# Fitting a nanobody to a GntR-type helix-turn-helix protein

A surface that mixes acidic helices, basic loop residues and aromatic rings poses a chemical problem: a binder must cover the nonpolar groups while compensating any charges it strips of water. Here that surface belonged to an HTH GntR-type domain-containing protein from Streptomycetaceae, and the binder was a 124-residue nanobody.

Target sequence: MTLMSNEAVQPYQRIVQDVRDEIRSGRWTAGTKLPSTRELAEGYGVAAGTVQRALTELRTAGLIYSHQGRGSFITETASESSEDSTARALRALEEQVADLAARLERIEKGRSD

Starting nanobody: EVQLVESGGRLVRTGGSLRLSCAASGFSFRLYSMGWFRQAPGKEREVVAAIRGASGDTWHADFVKGRFTISRDNAKNTVYLQMNSLKPEDTAVYYCAAASMFVTSIAESSYDYWGQGTQVTVSS

All structures were computational predictions, and all outcomes were calculated from their interfaces rather than measured. Each variant was compared with its parent, the best design up to that point. Numbering is sequential along each chain and follows no antibody scheme.

## p.Tyr32Arg and p.Phe102Met

Tyr32, in the binder's first recognition loop (CDR1), hydrogen-bonded to target Glu22 and Arg27. Phe102, in CDR3, lay against target Trp28 and the stretch from Thr32 to Pro35. With both replacements, the complex was predicted to be less stable. No reliable binding geometry emerged, so neither could be singled out, and the parent was kept.

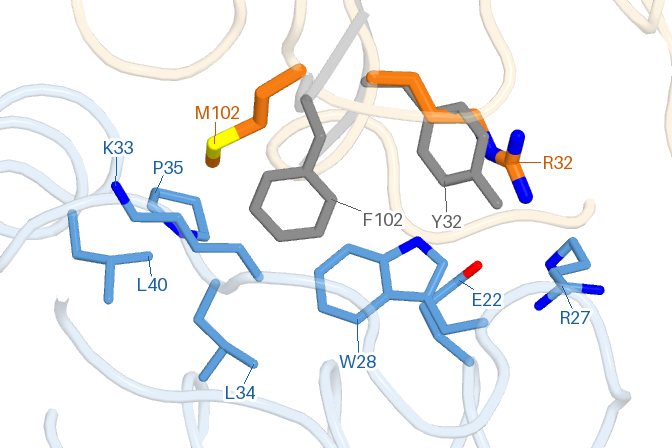
p.Phe102Met and p.Tyr32Arg are overlaid on the parent's pose near target Glu22, Arg27, Trp28 and Pro35, with old side chains gray, new ones orange and target residues blue. Only one of the repeated predictions is pictured each time, with dashes for its possible hydrogen bonds; the discussion ignores those that don't recur across predictions.

## p.Gly56Arg

Gly56, in CDR2, made no lasting contact with the target. Predicted binding was essentially unchanged by arginine, and the parent stayed. The new side chain only grazed target Glu42 and Gly43, probably too lightly to matter.

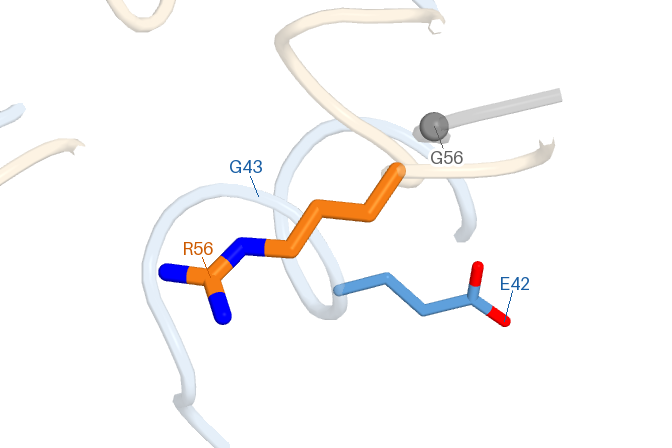
p.Gly56Arg is shown beside target Glu42 and Gly43.

## p.Tyr32Arg and p.Phe102Leu

This pair again removed binder Tyr32 from target Glu22 and Arg27, and binder Phe102 from the surface around target Trp28. The target was held far more weakly in the prediction, and the variant was dropped. The binder could not be placed reliably, leaving no contacts to explain the size of the loss.

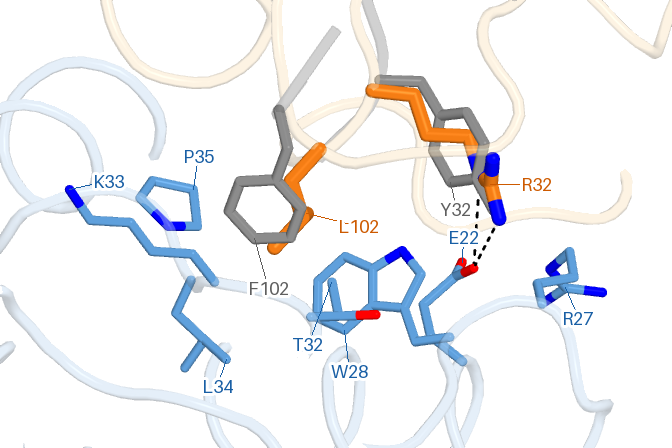
p.Phe102Leu and p.Tyr32Arg appear with target Glu22, Arg27, Trp28 and Thr32 through Pro35.

## p.Asp57Arg, p.Ala99Val and p.Ser100Arg

Asp57 in CDR2 and Ala99 in CDR3 had no consistent partners, while Ser100 brushed target Trp28. With all three replacements, the binder was predicted to outbind the parent, and it became the new parent.

Arg100 rested against target Trp28, Val99 made no regular contact, and Arg57 came near the like charge of target Arg38. Binder Tyr32 gained a hydrogen bond to target Trp28, and binder Met101 reached target Glu39. Arginine's flat, charged tip pairs well with aromatic rings, a plausible source of the gain, although this variant did not isolate it.

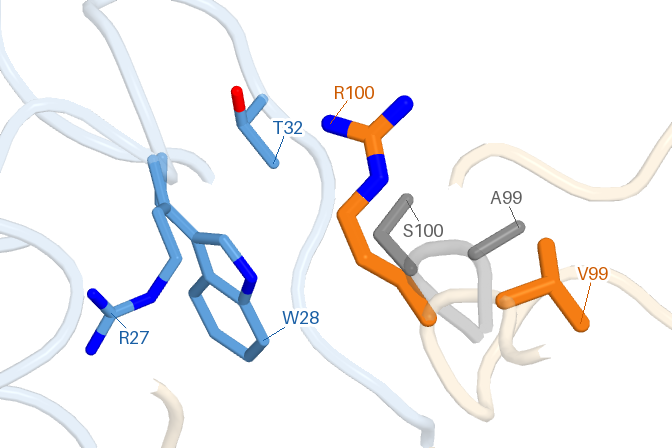
p.Ser100Arg and p.Ala99Val are shown with target Arg27, Trp28 and Thr32.

## p.Arg30Pro and p.Gly56Arg

Arg30, in CDR1, touched target Tyr44 but sat near the positive charge of target Arg14; binder Gly56 still lacked a partner. Compared with the parent, the pair was predicted to enhance affinity, and both were carried forward.

Pro30 kept the contact with Tyr44, and Arg56 skimmed target Glu42. Binder Ala54 traded a backbone hydrogen bond with target Gly43 for packing against Glu42, while binder Asn74 bonded to Gly43. Relief of charge repulsion was a likely contributor, since p.Gly56Arg alone had been neutral, albeit in an earlier parent.

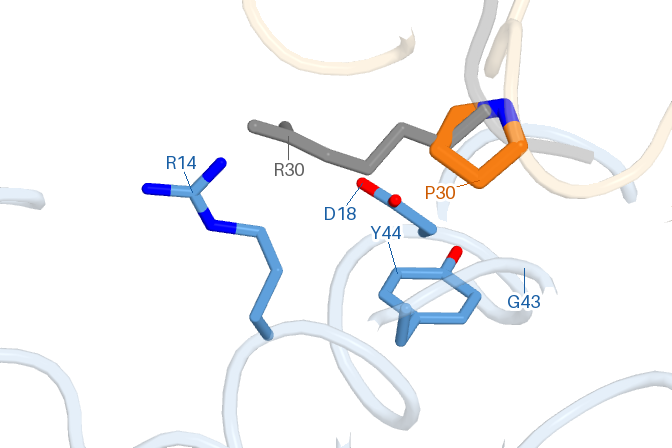
p.Arg30Pro is shown among target Arg14, Asp18, Gly43 and Tyr44.

## p.Pro30Asn

Binder Pro30 lay against target Tyr44. Once it became asparagine, the modelled complex was less stable, so proline stayed. Asn30 still touched Tyr44, but binder Ala54 lost its contact with target Glu42. Both proline and asparagine are uncharged, which suggested that proline offered something more, perhaps a stiffer loop or a better nonpolar face for the ring.

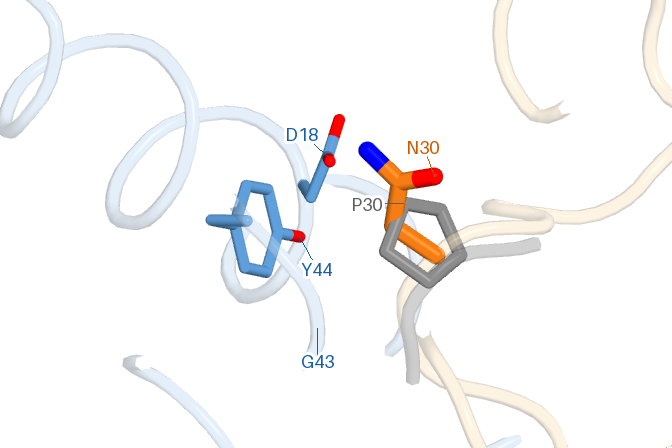
p.Pro30Asn appears beside target Asp18, Gly43 and Tyr44.

## p.Gly26Gln, p.Met101Ile and p.Tyr113Gln

In CDR1, the backbone of Gly26 hydrogen-bonded to target Arg27. In CDR3, Met101 touched target Pro35 and Glu39, and Tyr113 grazed Arg27. The computed change in binding was a large decrease, and the set was discarded.

Gln26 preserved the backbone bond, Ile101 reached only Pro35, and Gln113 had no partner, while binder Val2 met Arg27. The shorter reach of isoleucine or the loss of glycine's flexibility may have mattered, but the effects could not be separated.

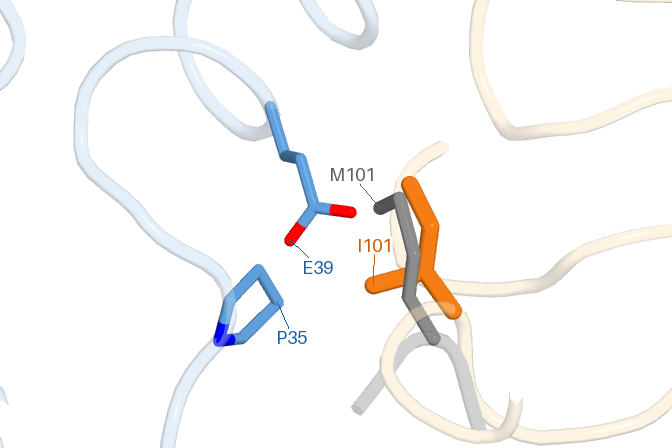
p.Met101Ile is shown with target Pro35 and Glu39.

## p.Arg100Ser

In this parent, binder Arg100 lay against target Trp28 and hydrogen-bonded to the backbone of target Arg27. With serine restored, the target was expected to be held far more weakly, so arginine remained.

Ser100 scarcely reached Trp28, and binder Tyr32 lost its bond to that residue. New contacts from binder Ala54 and Phe102 evidently did not compensate. This single reversion isolated the value of Arg100, probably a matter of both reach and hydrogen bonding.

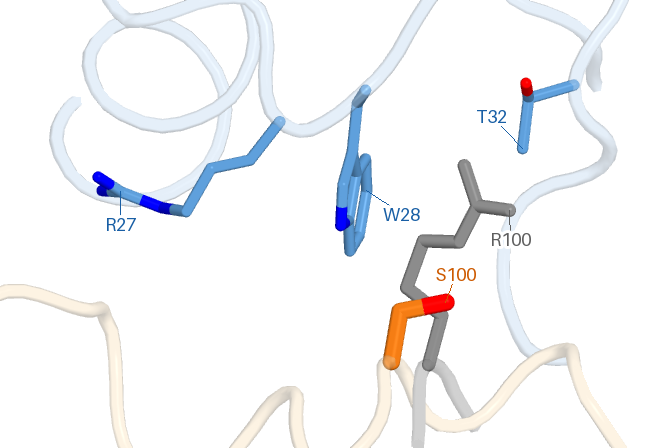
p.Arg100Ser appears near target Arg27, Trp28 and Thr32.

## p.Phe102Asp

Binder Phe102 now contacted target Thr32 and Lys33. With aspartate in its place, the binder was predicted to outbind the parent by a wide margin, and the replacement was kept.

Asp102 lay against Lys33, and binder Arg100 gained packing against Thr32. A small acidic group plausibly suited the neighbouring lysine and left room for Arg100, although no salt bridge to Lys33 was seen.

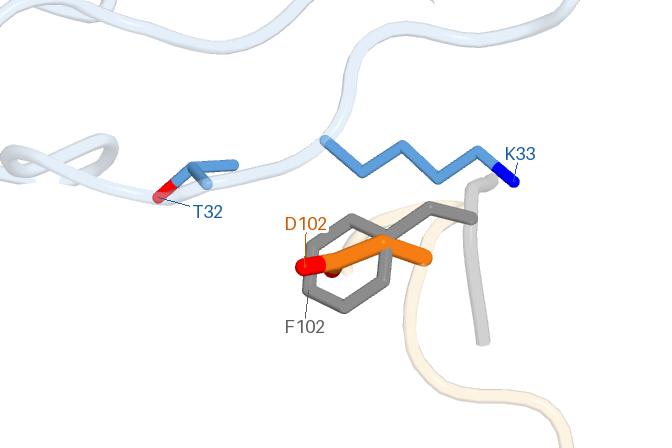
p.Phe102Asp is shown beside target Thr32 and Lys33.

## p.Ala54Ser

Ala54, in CDR2, rested against target Glu42. Relative to the parent, serine was predicted to enhance affinity, and it was adopted. Ser54 kept the packing and added a hydrogen bond to Glu42, the likely benefit of offering a hydroxyl to a carboxylate. Binder Arg56 also settled against Glu42 and binder Leu31 reached target Val19, while binder Met101 left target Glu39.

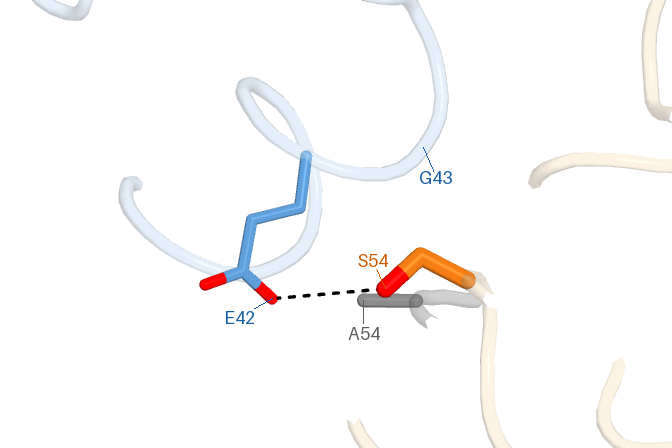
p.Ala54Ser appears with target Glu42 and Gly43.

## p.Gly26Glu, p.Ser54Lys and p.Asp102Trp

Binder Gly26 and Ser54 hydrogen-bonded to target Arg27 and Glu42, respectively, and binder Asp102 touched target Lys33. With these replacements, the predicted complex was far less stable, and the parent stood.

Glu26 retained the backbone bond, Lys54 bonded to Glu42 through its own backbone, and Trp102 covered target Thr32 and Lys33. Among other losses, binder Arg100 gave up a hydrogen bond to Thr32. Crowding by tryptophan and removal of the serine hydroxyl were both possible causes.

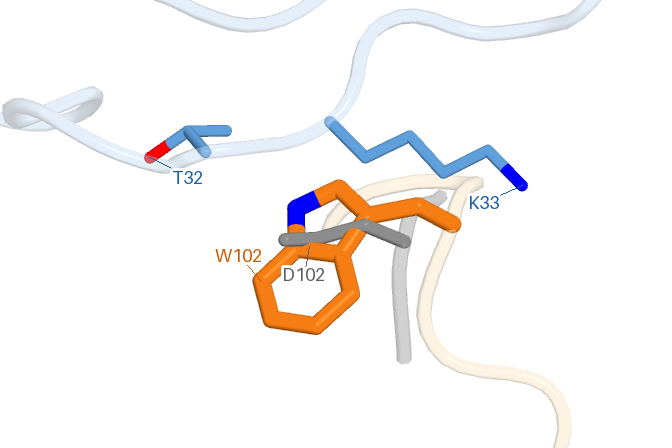
p.Asp102Trp is shown with target Thr32 and Lys33.

## p.Tyr113Glu

Binder Tyr113 made only glancing contact with target Arg27. The computed change in binding was negligible, and tyrosine was retained. Glu113 found no lasting partner, suggesting that an opposite charge offered little unless it was positioned to pair.

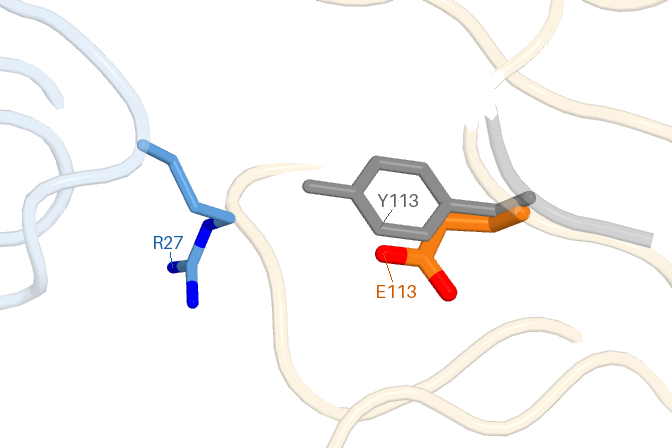
p.Tyr113Glu appears with target Arg27.

## p.Arg56Gly, p.Arg57Asp and p.Asp102Leu

Binder Arg56 lay against target Glu42, Arg57 brushed target Glu39 and Glu42, and Asp102 met target Lys33. With all three replaced, the predicted hold on the target was far weaker, and none was kept.

Gly56 and Asp57 made no regular contacts. Leu102 still touched Lys33, but binder Arg100 lost its packing against target Thr32. A more negative CDR2 probably suited the acidic helix poorly, though leucine could also have accounted for the loss.

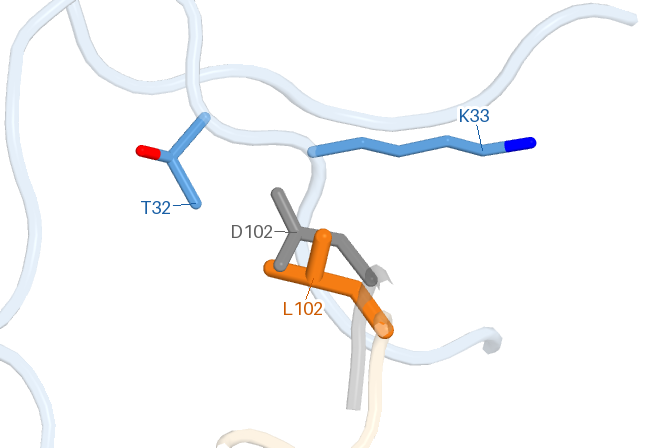
p.Asp102Leu is shown near target Thr32 and Lys33.

## p.Leu31Asp

Leu31, in CDR1, nestled among target Asp18, Val19, Trp28, Pro35 and Tyr44. Carrying aspartate there, the binder was predicted to fall far short of the parent, which was retained. No dependable pose was found. Burying a carboxylate in a largely nonpolar pocket, next to Asp18, was probably too costly.

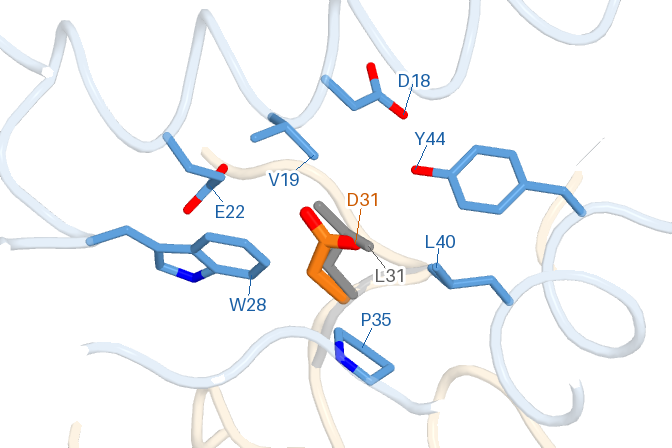
p.Leu31Asp is overlaid on the parent's pose among target Asp18, Val19, Trp28, Pro35 and Tyr44.

## p.Tyr32Asp

Binder Tyr32 both touched and hydrogen-bonded to target Glu22. Compared with the parent, aspartate was predicted to reduce affinity sharply, and it was rejected. The binder's placement became uncertain, as in both variants containing p.Tyr32Arg. Aspartate likely lacked tyrosine's reach and hydrogen-bond donor, and would also have repelled Glu22.

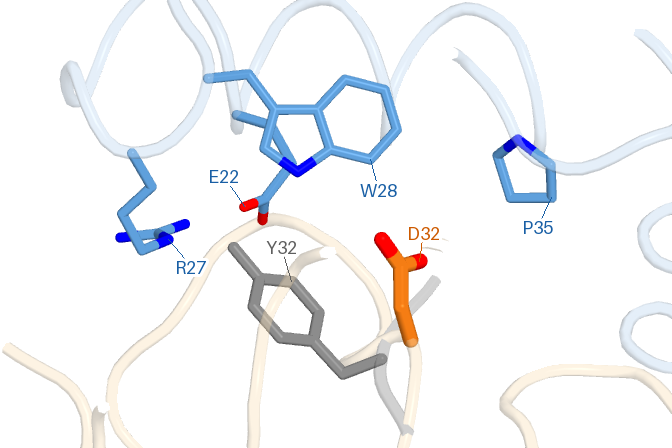
p.Tyr32Asp is overlaid on the parent's pose near target Glu22, Arg27, Trp28 and Pro35.

## p.Arg100Phe

Binder Arg100 contacted target Trp28 and Thr32, hydrogen-bonding to the latter. With phenylalanine, the modelled complex was far less stable, so arginine stayed.

Phe100 touched both residues and target Pro35 but made no hydrogen bond. Binder Ser54 and Arg56 lost their packing against target Glu42, and binder Asp102 approached the like charge of target Glu39. Bulk alone apparently could not substitute for arginine's charge and donors.

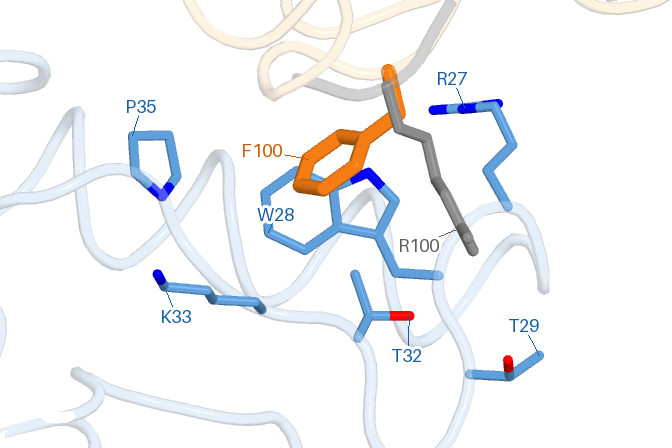
p.Arg100Phe appears among target Arg27, Trp28, Thr32 and Pro35.

## p.Asp102Tyr

Binder Asp102 rested against target Lys33. With tyrosine there, the target was predicted to be held more weakly, and aspartate remained. Tyr102 covered target Thr32 as well as Lys33, while binder Arg100 lost its packing against Thr32. This supported the inference that larger, uncharged residues here interfered with Arg100.

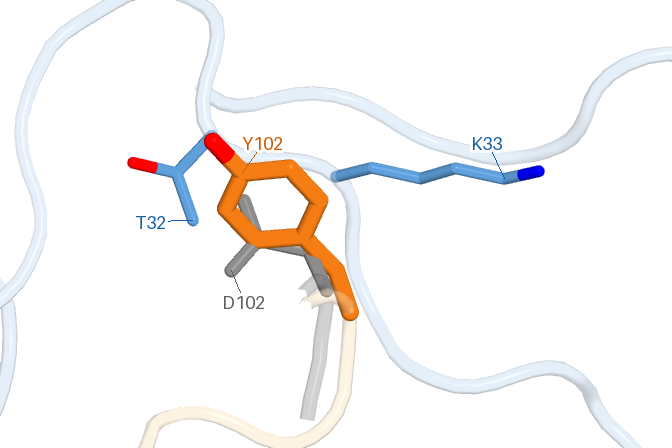
p.Asp102Tyr is shown beside target Thr32 and Lys33.

## p.Ser28Met

Ser28, in CDR1, hydrogen-bonded to the backbone of target Asp18 and engaged target Glu22 through both its side chain and its backbone. With methionine, the binder was expected to underperform the parent by far, and serine was kept. No trustworthy pose emerged; the longer side chain, lacking a hydroxyl, probably neither fitted this niche nor satisfied its polar groups.

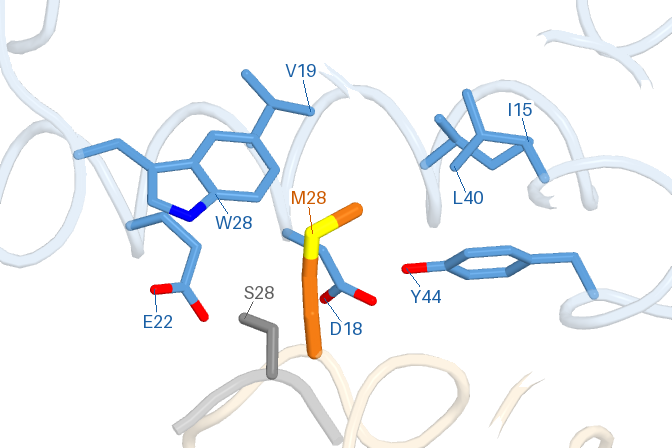
p.Ser28Met appears near target Ile15, Asp18, Val19 and Glu22.

## What this target wanted from a binder

The best design was the one formed by p.Ala54Ser, which also carried p.Arg30Pro, p.Gly56Arg, p.Asp57Arg, p.Ala99Val, p.Ser100Arg and p.Phe102Asp. Its interface was modelled with confidence, and its predicted binding was far better than that of the starting nanobody.

Final sequence: EVQLVESGGRLVRTGGSLRLSCAASGFSFPLYSMGWFRQAPGKEREVVAAIRGSSRRTWHADFVKGRFTISRDNAKNTVYLQMNSLKPEDTAVYYCAAVRMDVTSIAESSYDYWGQGTQVTVSS

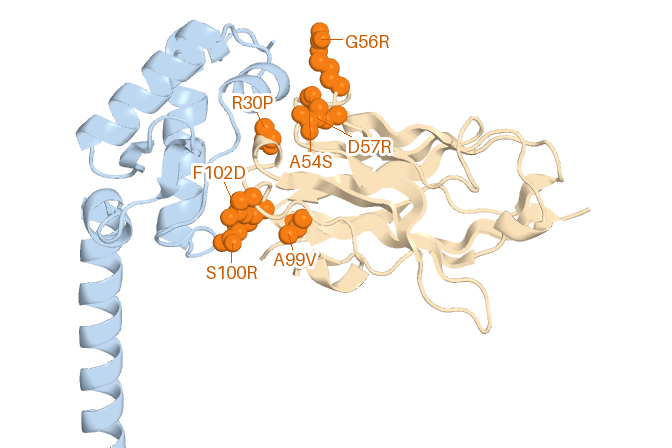
The whole final complex is shown with the target pale blue, the binder pale orange and side chains that differ from the start as orange spheres.

In CDR1, the predictions favored small, polar Ser28 and aromatic Tyr32 bonding to target Glu22, nonpolar Leu31 in the pocket by target Trp28, and Pro30 against target Tyr44. In CDR2, they favored donors and positive charge facing the acidic helix: Ser54 and Arg56 met target Glu42, and Arg52, never varied, formed a salt bridge with target Glu39. In CDR3, they favored Arg100 against target Trp28 and Thr32, with small, acidic Asp102 beside target Lys33. No separate benefit was established for binder Arg56, Arg57 or Val99.

The predictions argued against aspartate at binder positions 31 and 32, a long nonpolar side chain at 28, serine or phenylalanine at 100, and an aromatic ring at 102. At those last two positions, matching the local chemistry appeared to matter more than covering extra surface.